Tuning a minibinder against a Psychromonas ATPase domain

The target is an ATPase AAA-type core domain-containing protein from Psychromonas.

Target sequence: MLIVEYLSKSYHRFLPDLAEHANLKSRFLITLNGPSSSELSAIIGDINSLTNKSVQVSTAILDKETNQGVGEIFQKAKVSRDILLFSGADSLLEKRAGIRGSHDRDASFDLNELQKNIANHDGIVILATDKKQILTSSMSSKVNVLIRFPVADK

Starting binder sequence: SIKAEFDRLIKIAEERGLDYAVDQLKYYKEALDVDLIEALKEAVKDVKEPDKDIAKELLKILEANQ

Backbone model:
């Protein structure tokens, strides 16, 4: 897993590499670790401009029949080649520590299906969390890039 | 302290222009607060060529604090 800080020298090196991956029809998973609303809008703009692709933003709130909603999102992205972004994705990145995020919200029924669709998607998927967190070893092995958003005073 | 050793390695990586290593070390320094030392040891083993010397130093620090 590559780790970069937003607007650092490594971030500016990473963006051109992302543009190359966007032209490959292969799975690429990015996490955004706790961006503000303005930071999220800015990084979407950077990605749009470098990849020439639309970013389709979905709220991470899923209904009990997520296979229909999730499947349609990924099927449309397969056709459009848009980049998928799921906001509020904190529960997707938590496996342990006694709290399963979406389990606490009556979403025990379909996180596994979203994870399966992410794993099988031949394109870029972005998971944006609300909270800054350290990924587990299991999630670190599945994520290609983690983008951190440090506090403004560094 | 172990966090002081991380700060030393971060400064070395900055001086060497190892942009990715700097950001990796900052993240791993924060990971110590959640007691993920064994996960850090495994992550360090997969470090790519330009950062391998820093990764070897980090592994020594992590092993010495067992």
């Amino acid at each position: 897993m590559l780790i970069v800080e937003y607007l650092s020298k490594s971030y500016h090196r990473f963006l051109p590499d992302l543009a190359e991956h966007a032209n490959l029809k292969s799975r690429f998973l990015i996490t955004l670790n706790g961006p503000s609303s303005s930071e999220l809008s800015a990084i979407i703009g950077d990605i749009n401009s470098l990849t020439n692709k639309s970013v389709q933003v979905s709220t991470a709130i899923l209904d009990k029949e997520t296979n229909q909603g999730v499947g349609e999102i990924f099927q449309k992205a397969k056709v459009s080649r848009d980049i998928l972004l799921f906001s509020g994705a904190d529960s997707l990145l938590e496996k342990r520590a006694g709290i399963r995020g979406s389990h606490d919200r009556d979403a025990s029924f379909d996180l596994n299906e979203l994870q399966k669709n992410i794993a099988n998607h031949d394109g870029i998927v972005i998971l944006a969390t609300d909270k800054k967190q350290i990924l587990t070893s299991s999630m670190s092995s599945k994520v290609n890039v983690l983008i951190r958003f440090p506090v403004a005073d560094k | 302290s172990i966090k002081a050793e991380f700060d030393r390695l971060i400064k070395i990586a900055e001086e060497r222009g190892l942009d990715y290593a700097v950001d990796q070390l900052k993240y791993y320094k924060e990971a110590l607060d959640v007691d993920l030392i064994e996960a850090l040891k495994e992550a360090v083993k997969d470090v790519k060529e330009p950062d391998k010397d820093i990764a070897k130093e980090l592994l020594k620090i992590l092993e010495a604090n067992q």

Every structure and every effect on binding described here is a computational prediction, not a measurement.

Q: What does Y27N, in the binder's second helix, do to the starting design?

A: It is predicted to be deleterious. A large aromatic side chain becomes a small polar one, but neither version is placed on the target with any confidence, so no particular contact can be blamed. The starting design remains the baseline.

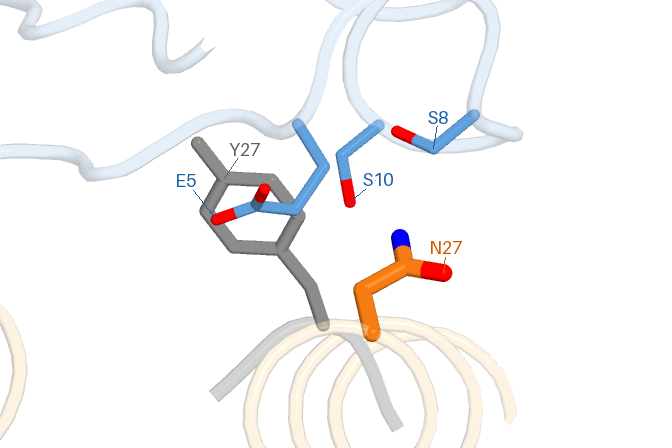
Y27N near target Glu5, Ser8 and Ser10, with the old binder overlaid on the new pose, the old side chain in gray, the new one in orange and target residues in blue. Each close-up shows one of several predicted models, with close polar atoms joined by dashes; the discussion ignores those that don't recur across predictions.

Q: How about Y27W+L36F, which enlarges one side chain in the second helix and one in the third?

A: The pair comes out behind in the prediction. Both mutations add aromatic bulk, yet the binder's placement stays uncertain, and their effects cannot be separated.

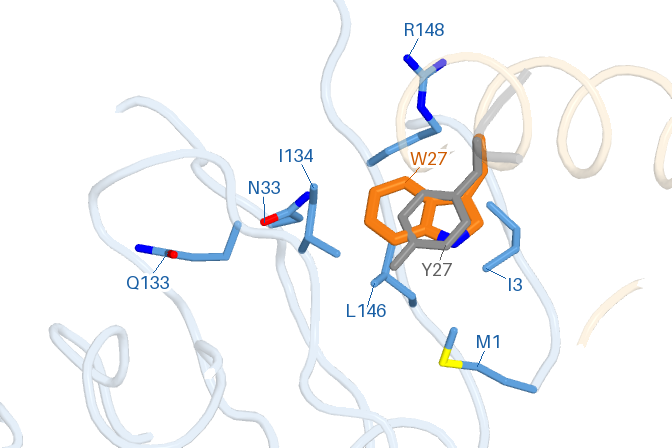
Y27W with target residues including Met1, Ile3, Ile134 and Arg148.

Q: What happens with Y27R+L36A at the same positions?

A: Predicted binding is weaker. Arginine brings a positive charge and alanine removes most of a hydrophobic side chain, with no reliable pose to show which matters. Every variant so far has given up Tyr27 and lost ground, a tentative hint that tyrosine suits this spot.

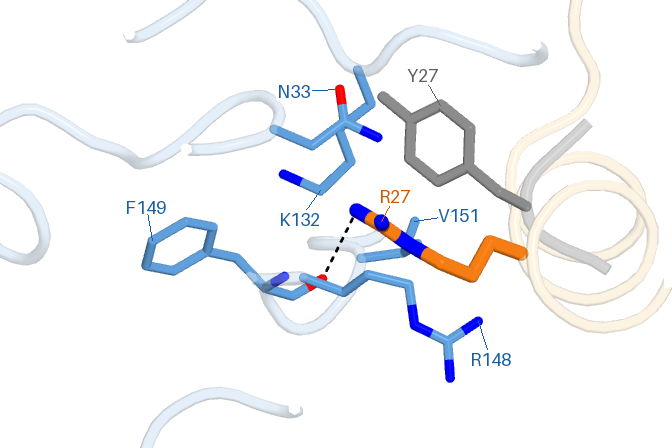
Y27R near target Asn33, Lys132 and Arg148, with the old binder overlaid on the new pose.

Q: Does D19W, early in the second helix, make a difference?

A: It is predicted to be neutral. Trading a small acid for a broad ring leaves the docking as uncertain as before, and the baseline keeps Asp19.

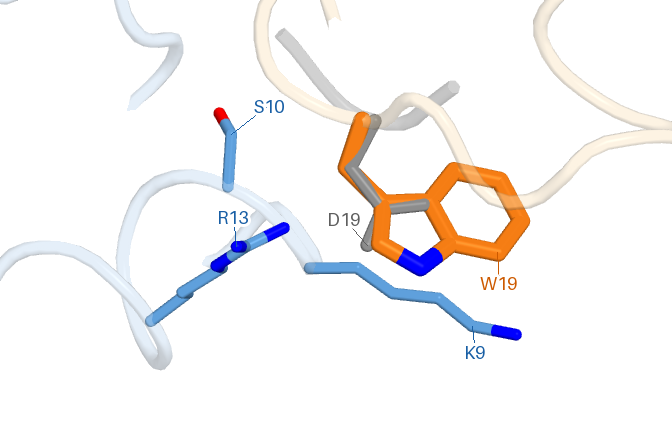
D19W with target Lys9, Ser10 and Arg13.

Q: What about its neighbor, with Y20D?

A: This mutation is predicted to diminish binding and is dropped. Aspartate offers far less surface to bury than tyrosine, though without a trustworthy pose that explanation is only a guess.

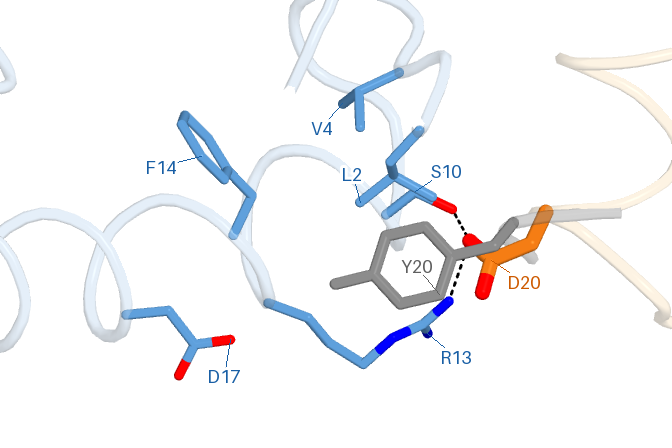
Y20D with target residues including Leu2, Val4, Arg13 and Phe14.

Q: How does E42Q, in the third helix, fare?

A: Predicted binding is much stronger, and the binder now docks convincingly. Gln42 itself only grazes the target's Ser137 and Ser140, while the second helix lies against the target's N-terminal residues and reaches Ile134 and Arg148.

Glutamine keeps glutamate's shape but drops its charge, which may be easier to accommodate beside those uncharged serines. Such light contact does not by itself explain so large a gain. E42Q joins the baseline.

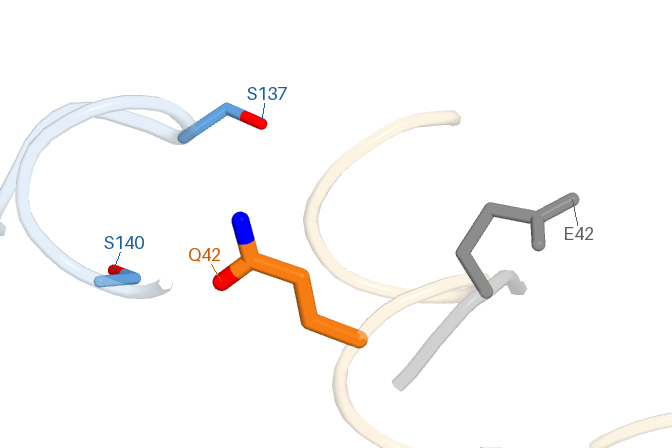
E42Q beside target Ser137 and Ser140, with the old binder overlaid on the new pose.

Q: What does Q24K+D46Y do, with one mutation in the second helix and one in the third?

A: It comes out far behind in the prediction. The binder's Gln24 hydrogen bonds to the backbone of target Met1 and Ile3, whereas lysine only rests against Ile3. Tyr46 leans on target Ser140, replacing an aspartate that brushed Met1 and Ile3.

Elsewhere, binder Gln42 gains contact with Ile134 and a hydrogen bond to the Leu135 backbone, but binder Tyr27 loses Met1 and Arg148, and Asp19 loses Ser10. Losing the amide's backbone bonds could be costly, though this trial cannot divide the blame.

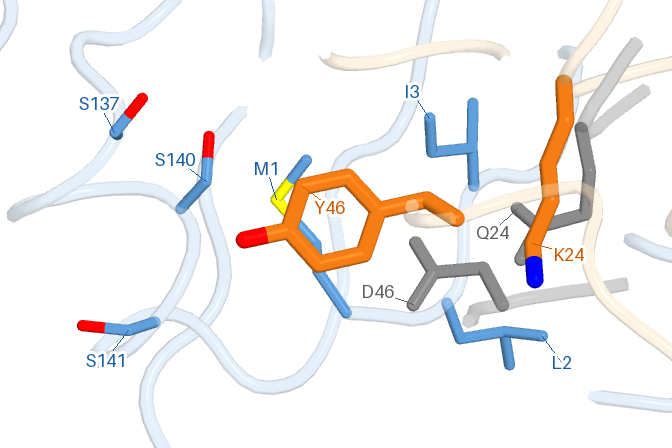
Q24K+D46Y with target residues including Met1, Ile3 and Ser140.

Q: What if two binder glutamates are shortened, with E30N+E38D?

A: The combination is predicted to be strongly deleterious. Glu30, in the second helix, forms a salt bridge with target Arg148, which the neutral Asn30 hardly reaches. Glu38, in the third, hydrogen bonds to target Ser137, while Asp38 finds no lasting partner. Binder Tyr27 also slips off Arg148. Reach and charge plausibly both count, but neither mutation is isolated.

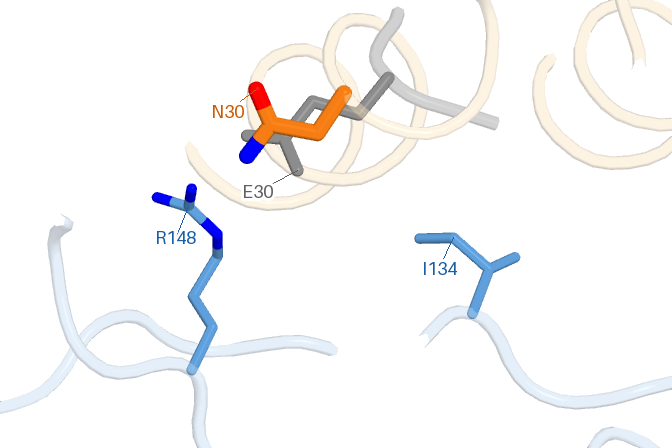
E30N with target Ile134 and Arg148.

Q: How does the second helix respond to D19E+Q24E?

A: Predicted binding is much weaker, and the pose becomes unreliable. In the baseline, Asp19 sits against target Lys9 and Ser10 and forms a salt bridge with Arg13. Glutamate keeps that charge but extends it farther. At position 24, glutamate lacks the amide NH2 that lets glutamine donate hydrogen bonds to the target's backbone. Either change could be responsible.

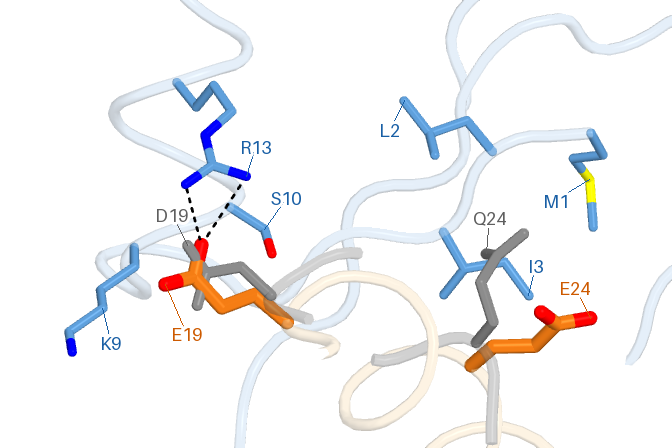
D19E+Q24E with target residues including Met1, Ile3, Lys9 and Arg13.

Q: What does D46Y do by itself?

A: It is predicted to diminish binding sharply. Asp46 has only glancing contact with target Met1 and Ile3, yet with tyrosine there the binder no longer settles into a dependable position. The contacts do not explain why. It does show that D46Y could account for the Q24K+D46Y result without any help from the lysine.

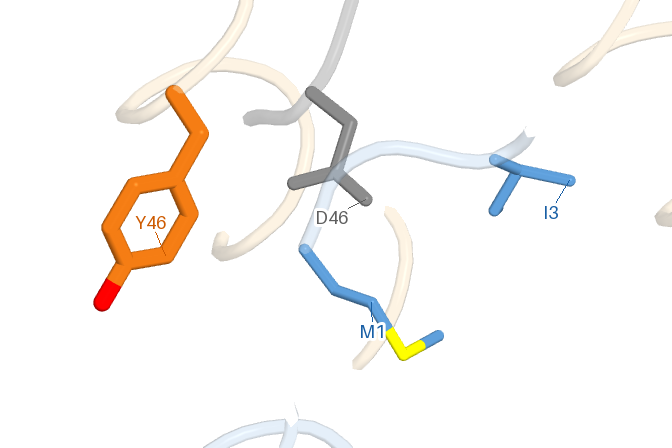
D46Y near target Met1 and Ile3, with the variant overlaid on the earlier design's pose.

Q: What happens when D23N removes a charge from the second helix?

A: The variant falls far behind in the prediction, with no credible docking. Binder Asp23 lies against target Val4 and Glu5 and hydrogen bonds to the Glu5 backbone, Ser8 and Ser10.

Because Glu5 is also negative, neutralizing Asp23 might look like a way to ease repulsion. But a carboxylate accepts hydrogen bonds through both oxygens, and asparagine replaces one of them with a donor. That network is probably worth more than the repulsion costs.

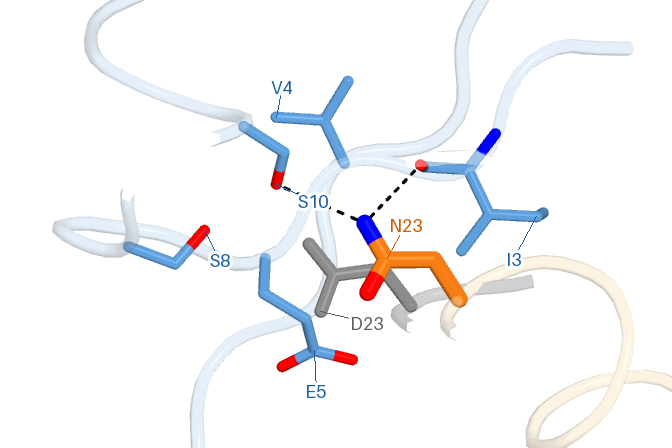
D23N with target residues including Glu5, Ser8 and Ser10.

Q: How does E38T fare in the third helix?

A: It is predicted to be highly deleterious. The short, branched threonine loses Glu38's hydrogen bond to target Ser137 and makes no consistent contact of its own. Binder Gln24 also loses its bond to the Met1 backbone, and binder Val34 parts from Ile134, suggesting that the interface loosens more widely.

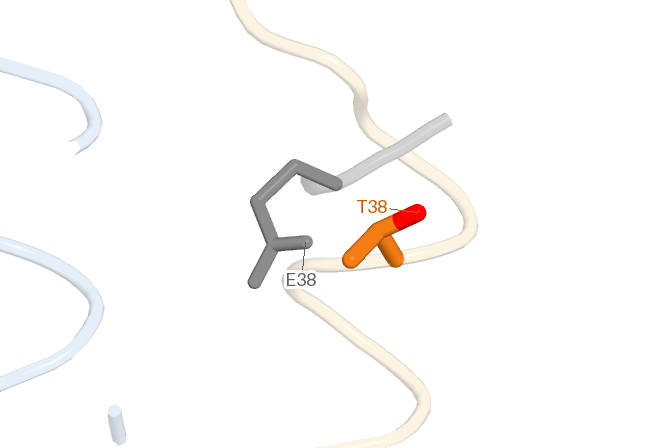
E38T, with the old binder overlaid on the new pose and no target residue close enough to draw.

Q: And E38T+P50L, which adds a mutation farther along that helix?

A: This pair is predicted to be beneficial. Thr38 just skims target Ser137, and Leu50 lightly touches target Leu2, where proline had no stable contact. Binder Gln24 now rests against Leu2 as well, and Gln42 hydrogen bonds to Ser140.

Since E38T alone did badly on the same baseline, P50L makes the difference here, although it is never tested alone. Replacing proline restores a backbone NH and may let the helix sit differently. Both mutations enter the baseline.

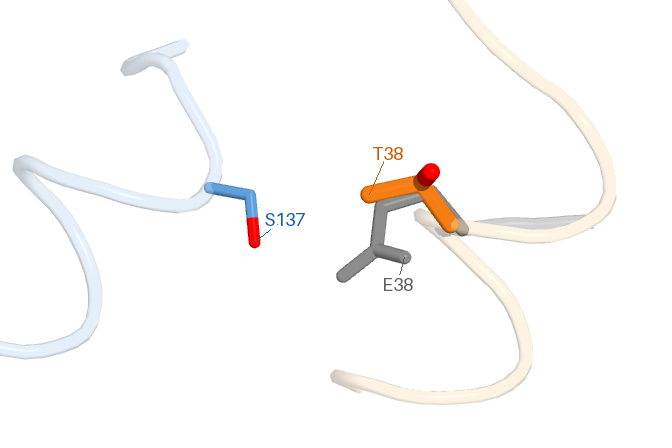
E38T beside target Ser137.

Q: Does swapping that leucine for its isomer, with L50I, matter?

A: The prediction is essentially unchanged. Isoleucine gives up the faint contact with target Leu2 at no apparent cost. This fits the idea that removing proline matters more than touching the target from this position. Leu50 stays.

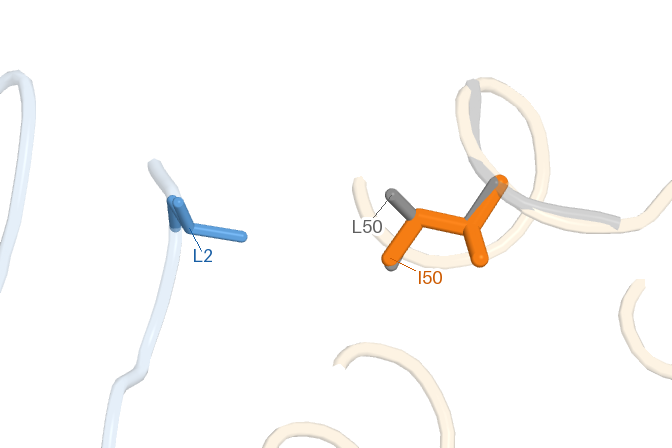
L50I near target Leu2.

Q: What does Q24N do in the second helix?

A: It is predicted to be neutral. The shorter asparagine loses glutamine's contact with target Leu2, but still sits against Ile3 and hydrogen bonds to its backbone. The amide group therefore seems more important than the exact length. The baseline retains Gln24.

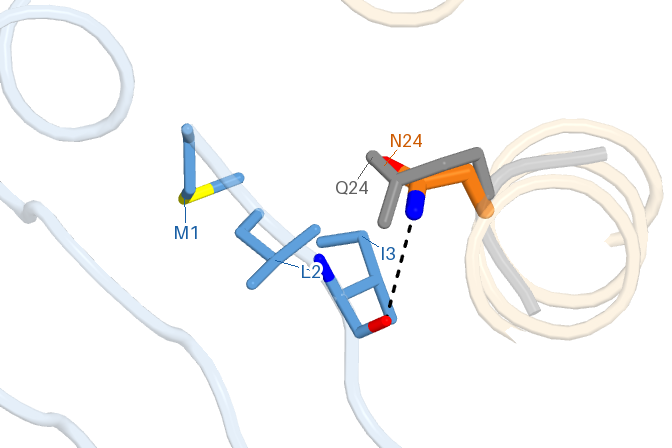
Q24N with target Met1, Leu2 and Ile3.

Q: What does D46Y do now that the baseline carries Thr38 and Leu50?

A: This time it is predicted to boost binding. Asp46 lay against target Met1 and hydrogen bonded to its backbone. Tyr46 gives up that bond but spans from Met1 to Ser140, touching both and hydrogen bonding to the Ser140 backbone.

The neighbors adjust. Binder Asp23 gains contact with Ile3, and Gln42 trades its Ser140 bond for contact with Ser137, while Gln24 leaves Leu2 and Tyr28 leaves Ile3. The mutation that did so poorly earlier evidently depends on its background, perhaps because the ring fits only once the third helix has changed. D46Y is carried forward.

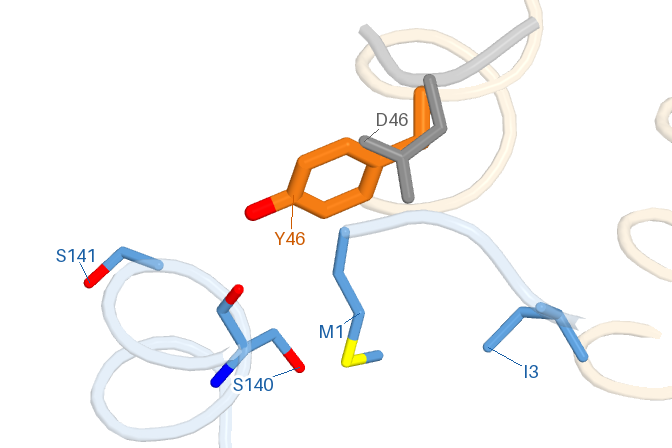
D46Y with target Met1, Ile3, Ser140 and Ser141.

Q: How does Y46Q compare at the same position?

A: Predicted binding is weaker. Glutamine touches target Met1 and bonds to its backbone, much as aspartate did, but loses Ser140. Binder Gln24 also loses its Met1 backbone bond, and Gln42 its contact with Ser137. Tyrosine's advantage on this background seems to lie in engaging Met1 and Ser140 together, so it stays.

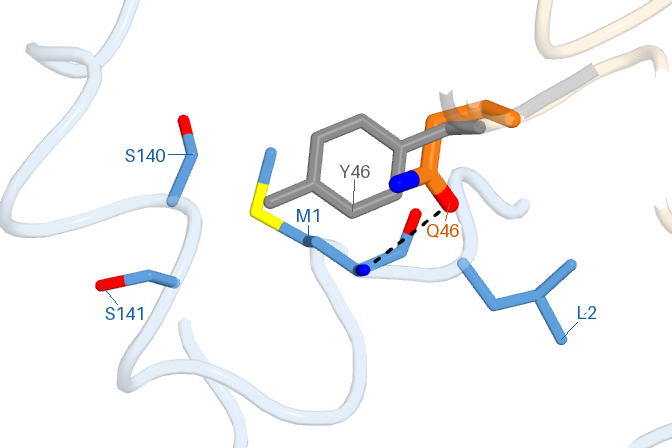
Y46Q with target Met1, Leu2, Ser140 and Ser141.

Q: What does Y27M do in the second helix?

A: It comes out behind in the prediction, and the binder docks differently. Tyr27 nestles among target Met1, Ile3, Ile134, Leu146 and Arg148 and hydrogen bonds to the Leu135 backbone. Met27 instead meets the target's Ser26 and Arg27. Methionine is hydrophobic but has neither ring nor hydroxyl, and the site probably rewards having both. That agrees with the earlier replacements of Tyr27, so the baseline stands.

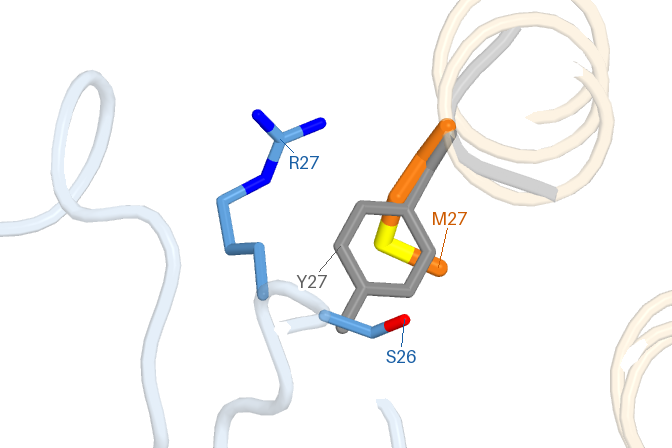
Y27M beside target Ser26 and Arg27, with the old binder overlaid on the new pose.

The best design overall carries E38T+E42Q+D46Y+P50L. It has a confidently modelled interface and comes out far ahead of the start in the prediction.

Final binder sequence: SIKAEFDRLIKIAEERGLDYAVDQLKYYKEALDVDLITALKQAVKYVKELDKDIAKELLKILEANQ

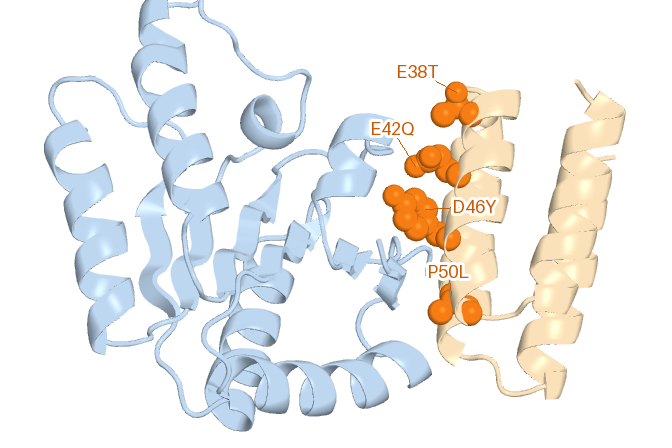
The final complex, with the target in pale blue, the binder in pale orange and the side chains that differ from the start as orange spheres.

For this target, the predictions favor a second helix that pairs aromatic packing with hydrogen bonds to exposed backbone. Binder Tyr27 fills the largely hydrophobic patch around target Ile3, Ile134 and Leu146, and Tyr20 covers target Leu2, Val4, Ser10 and Arg13. Position 23 prefers aspartate for its bonds to Ser8, Ser10 and the Glu5 backbone, and position 24 does well with either amide beside Ile3. Binder Glu30 supplies an acid for target Arg148 and joins Ala31 and Val34 around Ile134, while Asp19 touches target Lys9, though these are less directly tested.

On the third helix, the predictions favor neutral glutamine at 42 beside target Ser137, leucine or isoleucine at 50, and tyrosine at 46 bridging target Met1 and Ser140. They argue against replacing Tyr20 with an acid, neutralizing Asp23 or substituting Tyr27. They also warn against introducing Thr38 or Tyr46 while Pro50 remains, since each is favored only in designs where that proline is gone.